Interviewer: The target is the type VII secretion protein of the YukD family from Faecalibacterium sp. An77, and the binder is a nanobody. Residues are numbered sequentially along each chain shown.

Target sequence: MDKILVTFEVPSLALRFDAWVPGFMTPEQLRPLLFSLLKGLTNDAYAPSGEEVFCRKDDSRLLPLTVSLRDMQVENGDHLLMF

Starting nanobody, the first reference: QVQLQESGGGLVQAGGSLRLSCAASGTINSKYYMGWYRQAPGKEREFVAAILRNGDTYYADSVKGRFTISRDNAKNTVYLQMNSLKPEDTAVYYCAVQKLVSLSEGDYEYWGQGTQVTVSS

Designer: Nobody has made or tested any of these binders; the structures and the effects on binding are all computed predictions.

Interviewer: The first candidate carries L100->W/L103->Y. What do those two leucines do beforehand?

Designer: Both sit in CDR3 of the binder. L100 packs against target L33, and L103 against target L37, so each makes a greasy contact with a leucine. The double mutation is predicted to impair binding, and the reference stays as it is. The model finds no pose it can trust, so there are no new contacts to read. Both new side chains are bulkier than leucine, which may be the trouble, but the pair can't be separated here.

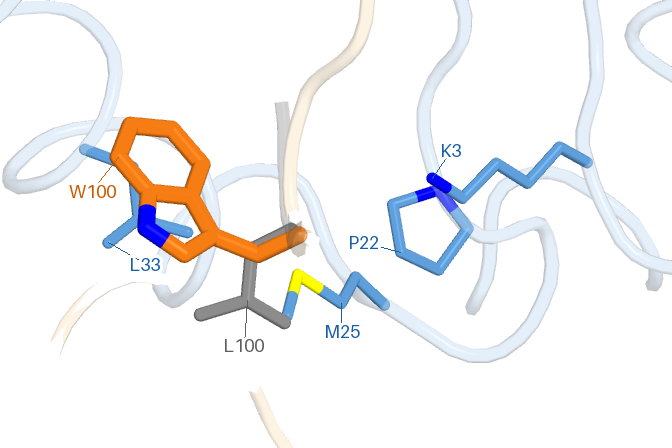
Close-up of L100->W, with the old side chain in gray, the new one in orange and target residues K3, P22, M25 and L33 in blue. Here and below, any dashes link polar atoms that lie close in one sampled model; only those that persist from model to model count as bonds in the text.

Interviewer: Now L100->F/L103->Y, so a smaller aromatic at position 100.

Designer: The starting contacts are the same: binder L100 on target L33, binder L103 on target L37. Here too the modelled interface deteriorates, and the reference is kept. Again no reliable pose emerges. Phenylalanine is smaller than tryptophan but still a rigid aromatic ring in place of a flexible leucine, and that may suit the site poorly. Tyrosine at 103 is present in both candidates, so it could equally be responsible.

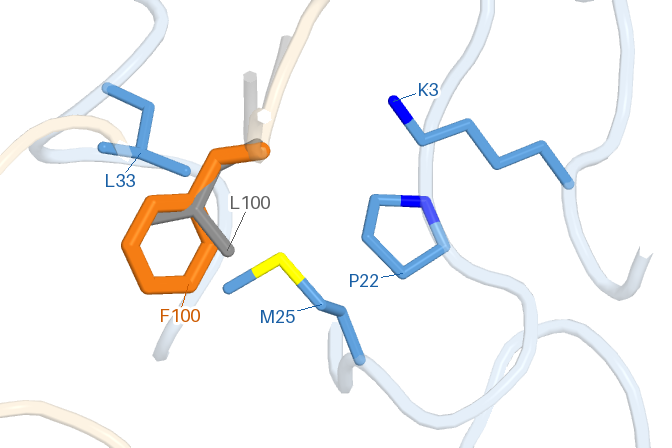
Close-up of L100->F, drawn with target residues K3, P22, M25 and L33.

Interviewer: Further along CDR3, the next candidate has S104->R/D107->E. Do these residues touch the target?

Designer: Hardly. Binder S104 only brushes target W20, and binder D107 has no lasting contact. Even so, the pair is predicted to improve binding, and both mutations are carried into the new reference. R104 still only grazes W20, and E107 still touches nothing steadily. The contacts therefore don't explain the gain, and it can't be assigned to either mutation.

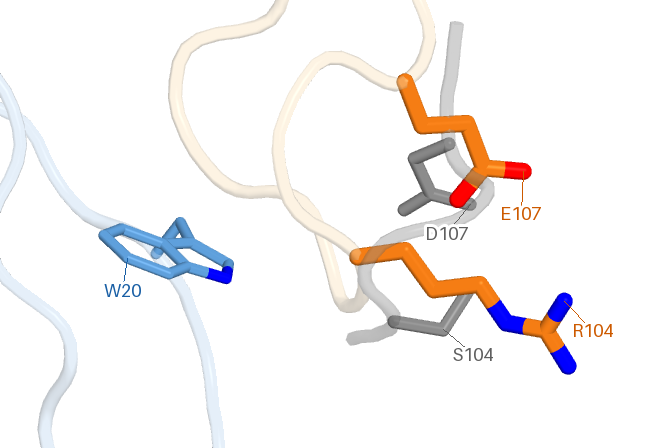
Close-up of S104->R/D107->E, drawn with target residue W20.

Interviewer: On that updated reference, Q98->K is tried alone. Where is Q98?

Designer: At the start of CDR3, where this uncharged side chain lightly touches target D2. The lysine is predicted to diminish binding, so Q98 stays. No trustworthy pose comes out of the model. One possible reason is charge: target K3 is close by, and a second positive group could be repelled by it, even with the negative D2 nearby.

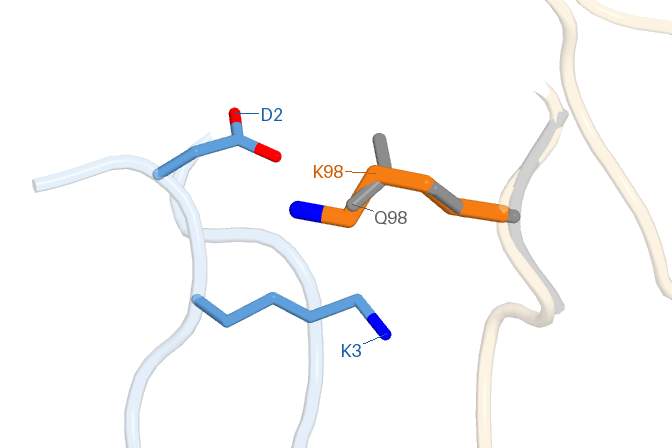
Close-up of Q98->K laid onto the earlier design's pose, drawn with target residues D2 and K3.

Interviewer: Next is L100->F/S102->D, both in CDR3.

Designer: In the reference, binder L100 packs on target M25 and L33. Binder S102 pairs backbone to backbone with target W20 through a hydrogen bond. This candidate is predicted to be severely damaging, and the reference doesn't change. The model again gives no dependable pose. Aspartate is bulkier than serine and also charged, so it may disturb the close backbone pairing, but phenylalanine at 100 changes at the same time.

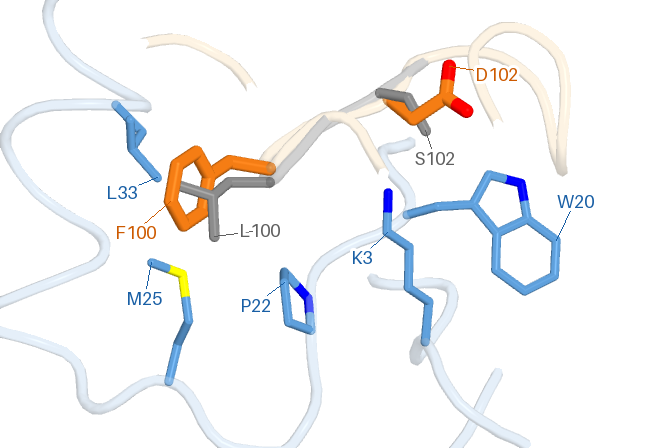
Close-up of L100->F/S102->D, drawn with target residues K3, W20, P22, M25 and L33.

Interviewer: What about L103->Q by itself?

Designer: Binder L103 packs on target L37, and glutamine swaps a greasy side chain for a polar one of similar length. The mutation is predicted to be tolerated, with binding essentially unchanged, and the reference keeps its leucine. Q103 still packs on L37. Elsewhere, binder Y58 gains packing on target Q29 while binder Y33 loses its packing on target K3. Glutamine is uncharged and flexible, which probably lets it lie against L37 much as leucine does.

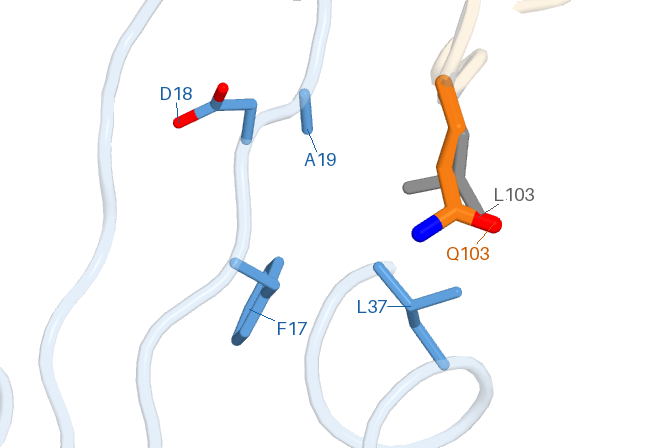
Close-up of L103->Q, drawn with target residues F17, D18, A19 and L37.

Interviewer: The next pair is T57->A/E109->D, one in CDR2 and one late in CDR3.

Designer: Neither T57 nor E109 of the binder has a steady contact with the target beforehand. The modelled interface improves greatly, and both mutations join the reference. D109 now forms a salt bridge with target K3, while A57 still touches nothing steadily. Binder L52 loses its packing on target F24. The new pairing of opposite charges is a plausible source of the gain, though the part played by T57->A is unknown.

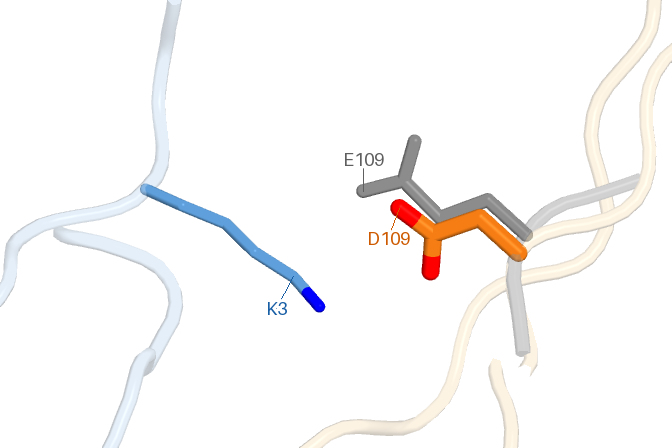
Close-up of E109->D, drawn with target residue K3.

Interviewer: With that as the reference, L103->E/R104->S comes up. The second mutation restores the original serine.

Designer: Yes. Binder L103 packs on target L37, and binder R104 just grazes target W20. The combination is predicted to diminish binding sharply, and it is not adopted. E103 makes only slight contact with target D18, W20 and L37, and S104 still only skims W20. The D109 salt bridge with target K3 disappears, as does a hydrogen bond from binder K31 to target S36. A negative glutamate near the negative D18 is a likely problem, but reverting R104 may also contribute.

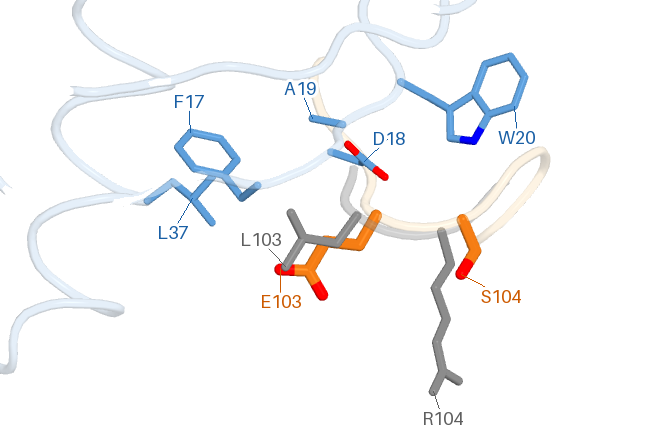
Close-up of L103->E/R104->S, drawn with target residues F17, D18, A19, W20 and L37.

Interviewer: Now Y33->Q/D109->N. What is at stake there?

Designer: Binder Y33, in CDR1, packs on target K3, P22 and F24. Binder D109 holds the salt bridge with target K3. Changing both is predicted to impair binding severely, and neither is carried forward. No convincing pose appears. Asparagine has no charge to offer K3, so losing the salt bridge may well matter, but the effect of glutamine at 33 can't be told apart from it.

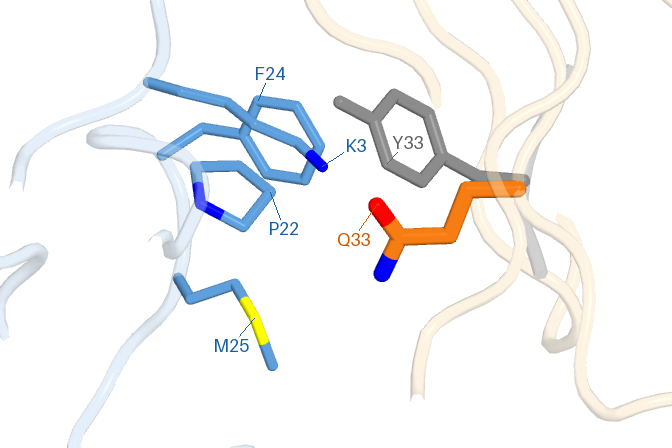
Close-up of Y33->Q laid onto the earlier design's pose, drawn with target residues K3, P22, F24 and M25.

Interviewer: Q98->K returns, this time on the newer reference.

Designer: In this reference, Q98 of the binder lightly touches target K3. The lysine is predicted to be highly damaging, and Q98 remains. As before, the model can't place the complex with confidence. Two positive side chains close together would be expected to repel, which fits both attempts at this position.

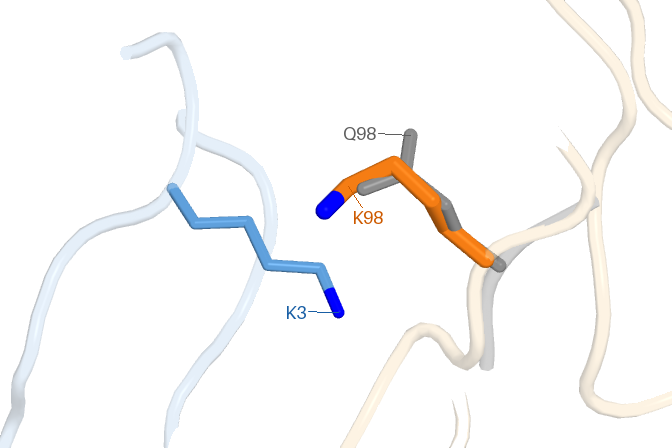
Close-up of Q98->K laid onto the earlier design's pose, drawn with target residue K3.

Interviewer: The next candidate is Y58->F/D109->N. Y58 to F removes only a hydroxyl group, doesn't it?

Designer: It does. Binder Y58, in CDR2, packs on target F24 and hydrogen-bonds to target Q29, while D109 bridges to target K3. The modelled interface deteriorates badly, and the reference stands. F58 keeps its packing on F24 and adds packing on Q29, but the hydrogen bond is gone, and N109 has no steady contact. Binder Y33 and Y37 gain hydrogen bonds to target D2, which evidently doesn't compensate. The lost polar and charged contacts are the likely cause, in unknown proportion.

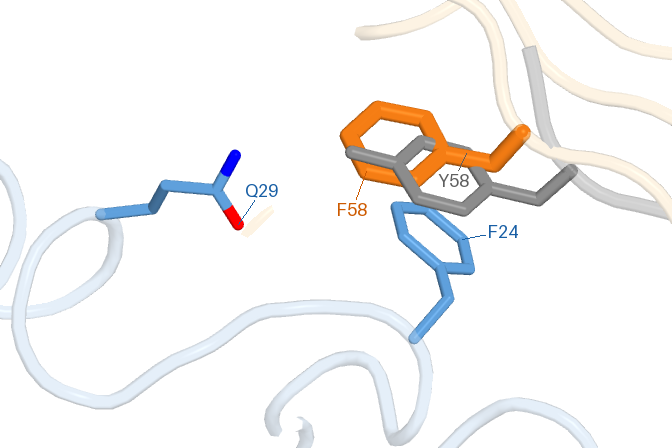
Close-up of Y58->F, drawn with target residues F24 and Q29.

Interviewer: Then A50->Y/Y58->I, both in CDR2.

Designer: Binder A50 is a small residue packed on target F24, next to Y58 with its F24 packing and Q29 hydrogen bond. Together the mutations are predicted to be strongly damaging, and they are dropped. The whole pose shifts. Y50 has no steady contact, whereas I58 packs on target F24, M25 and Q29. Isoleucine can't hydrogen-bond through its side chain, and tyrosine is far bulkier than alanine, so either change could be costly.

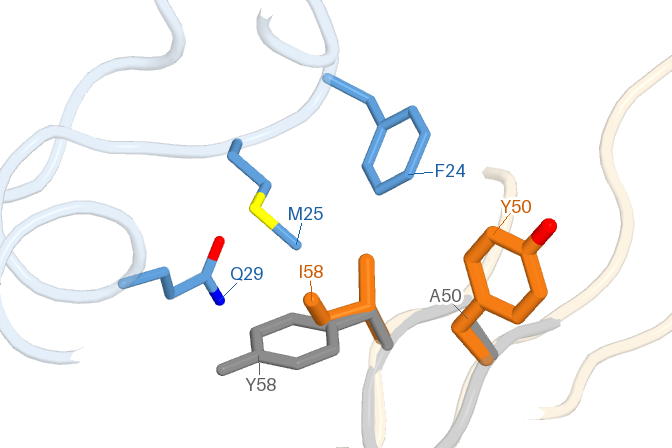
Close-up of Y58->I/A50->Y, with the old binder laid onto the new pose and target residues F24, M25 and Q29 drawn.

Interviewer: How about Y58->R/S102->F?

Designer: Y58 of the binder has the same two partners, target F24 and Q29, and S102 pairs by backbone with target W20. This candidate is predicted to impair binding heavily, so the reference is retained. There is no reliable pose to interpret. Phenylalanine is much larger than serine and may crowd the backbone pairing, but arginine at 58 is an equal suspect.

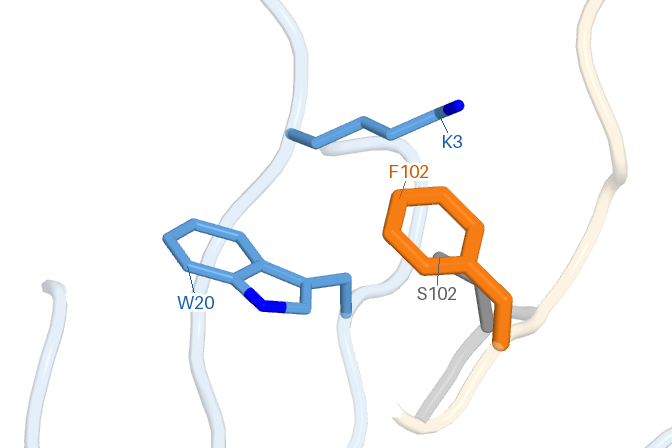
Close-up of S102->F, drawn with target residues K3 and W20.

Interviewer: Y58->F appears again, now as Y58->F/K99->P.

Designer: Binder Y58 packs on target F24 and hydrogen-bonds to Q29. K99, in CDR3, uses its backbone to hydrogen-bond to target K3. The pair is predicted to diminish binding, and the reference holds. P99 keeps that backbone hydrogen bond, and F58 still packs on F24, but the bond to Q29 is lost, along with D109's salt bridge to target K3. Missing polar contacts are the simplest explanation, though the share of each mutation is unclear.

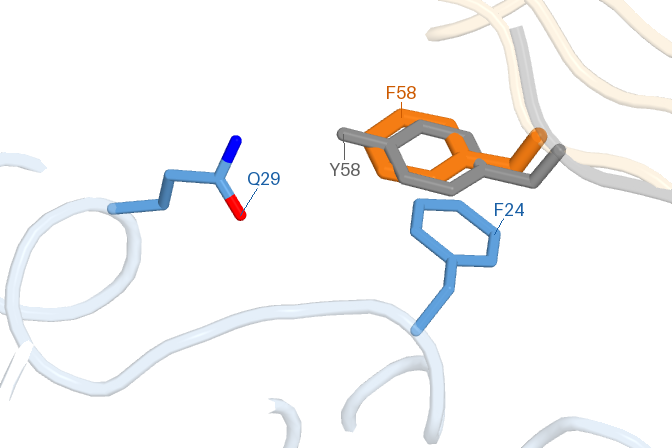
Close-up of Y58->F, drawn with target residues F24 and Q29.

Interviewer: Next, Y33->W alone, a larger aromatic in CDR1.

Designer: Binder Y33 packs on target K3, P22 and F24. Tryptophan here is predicted to impair binding, and Y33 stays. W33 packs on target M1 and F24, giving up K3 and P22. Binder L100 and S102 gain hydrogen bonds to target K3, L100 through its backbone, but D109 loses its salt bridge and A50 its packing on F24. The bulk of tryptophan probably forces this rearrangement.

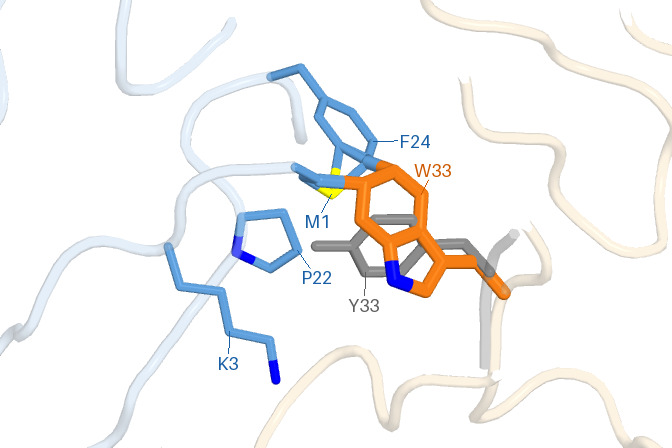
Close-up of Y33->W, drawn with target residues M1, K3, P22 and F24.

Interviewer: And A50->M/L103->P?

Designer: Binder A50 packs on target F24, and binder L103 on target L37. The modelled interface deteriorates markedly, and neither mutation is kept. The model offers no pose worth reading. Methionine is larger than alanine, and proline is stiffer and shorter than leucine; either may fit badly, and nothing here separates them.

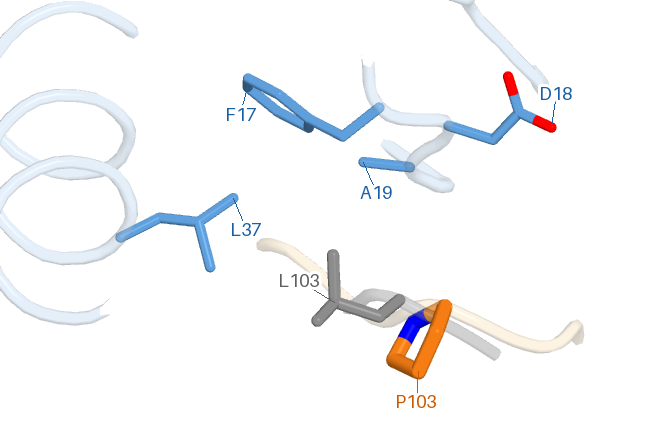
Close-up of L103->P, drawn with target residues F17, D18, A19 and L37.

Interviewer: Then Y58->T/S102->Y.

Designer: The residues being replaced are Y58, on target F24 and Q29, and S102, paired by backbone with target W20. The candidate is predicted to be very damaging, and the reference is unchanged. Once more, no pose is dependable. Threonine is too small to cover what tyrosine covers, and tyrosine is much bulkier than serine, so both changes are plausible culprits.

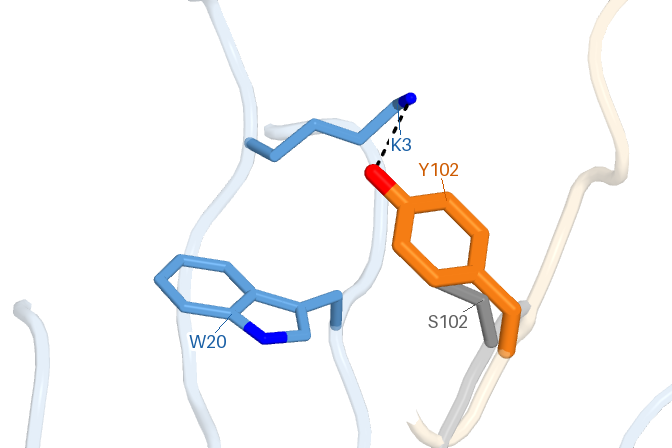
Close-up of S102->Y, drawn with target residues K3 and W20.

Interviewer: Back in CDR1, Y33->T is tried alone.

Designer: That replaces a large aromatic, packed on target K3, P22 and F24, with a small polar residue. It is predicted to boost binding, and T33 enters the reference. T33 itself packs only on target M1, and D109 loses its salt bridge with K3. In exchange, binder L100 gains a backbone hydrogen bond to K3 and packing on P22, and S102 gains a hydrogen bond to K3. The smaller side chain may leave room for L100 to settle against P22, a contact the tryptophan variant doesn't gain.

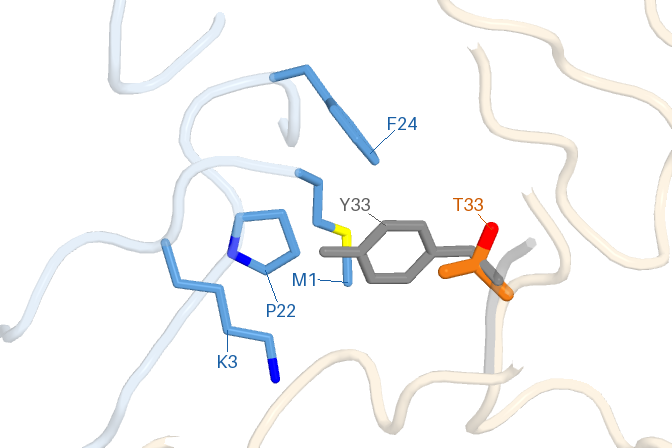
Close-up of Y33->T, drawn with target residues M1, K3, P22 and F24.

Interviewer: Which design is the overall best, then?

Designer: This last reference, which carries Y33->T, T57->A, S104->R, D107->E and E109->D. It is predicted to bind far better than the starting nanobody, with moderate confidence in the modelled interface.

Final nanobody: QVQLQESGGGLVQAGGSLRLSCAASGTINSKYTMGWYRQAPGKEREFVAAILRNGDAYYADSVKGRFTISRDNAKNTVYLQMNSLKPEDTAVYYCAVQKLVSLREGEYDYWGQGTQVTVSS

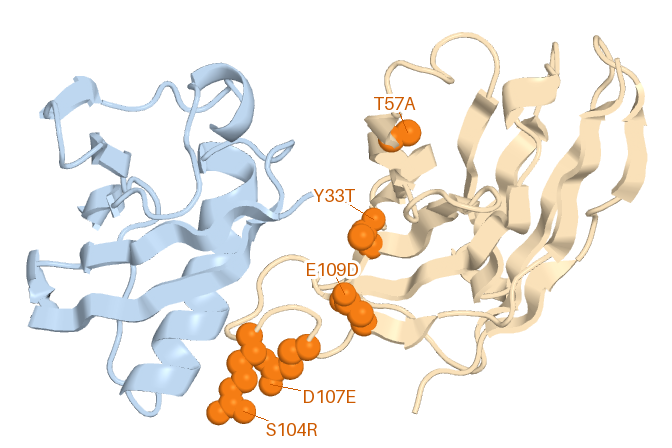
The whole final complex, with the target in pale blue, the binder in pale orange and the side chains that differ from the start as orange spheres.

Interviewer: What does this target want from a binder?

Designer: The predictions favor a CDR3 that lays greasy side chains on the target while its backbone pairs with the target's edge. Binder L100 covers target M1, P22, M25 and L33, and V101 covers V21 and L33. Leucine is the safest choice at 100, since both aromatics tried there fare worse, though always with a partner mutation. At 103, leucine or glutamine suits target L37; glutamate, tyrosine and proline all appear in losing pairs.

S102 is best kept small. It pairs with target W20, and every bulkier replacement belongs to a candidate that does much worse. Position 98 should stay uncharged: lysine, tested alone, loses twice near target K3.

In CDR2, Y58 both packs on target F24 and hydrogen-bonds to Q29, and no candidate that replaces it does better. A50 probably needs to stay small, with the same caution about paired mutations. In CDR1, compact threonine is favored over tyrosine at 33, and tryptophan is not.

A negative charge at 109 can pair with target K3, and asparagine there appears only in losing pairs. Yet the final model lacks that salt bridge, so it helps in some poses without being essential. The gain from R104 and E107 remains unexplained by contacts, so it is a result to keep rather than a rule to generalize.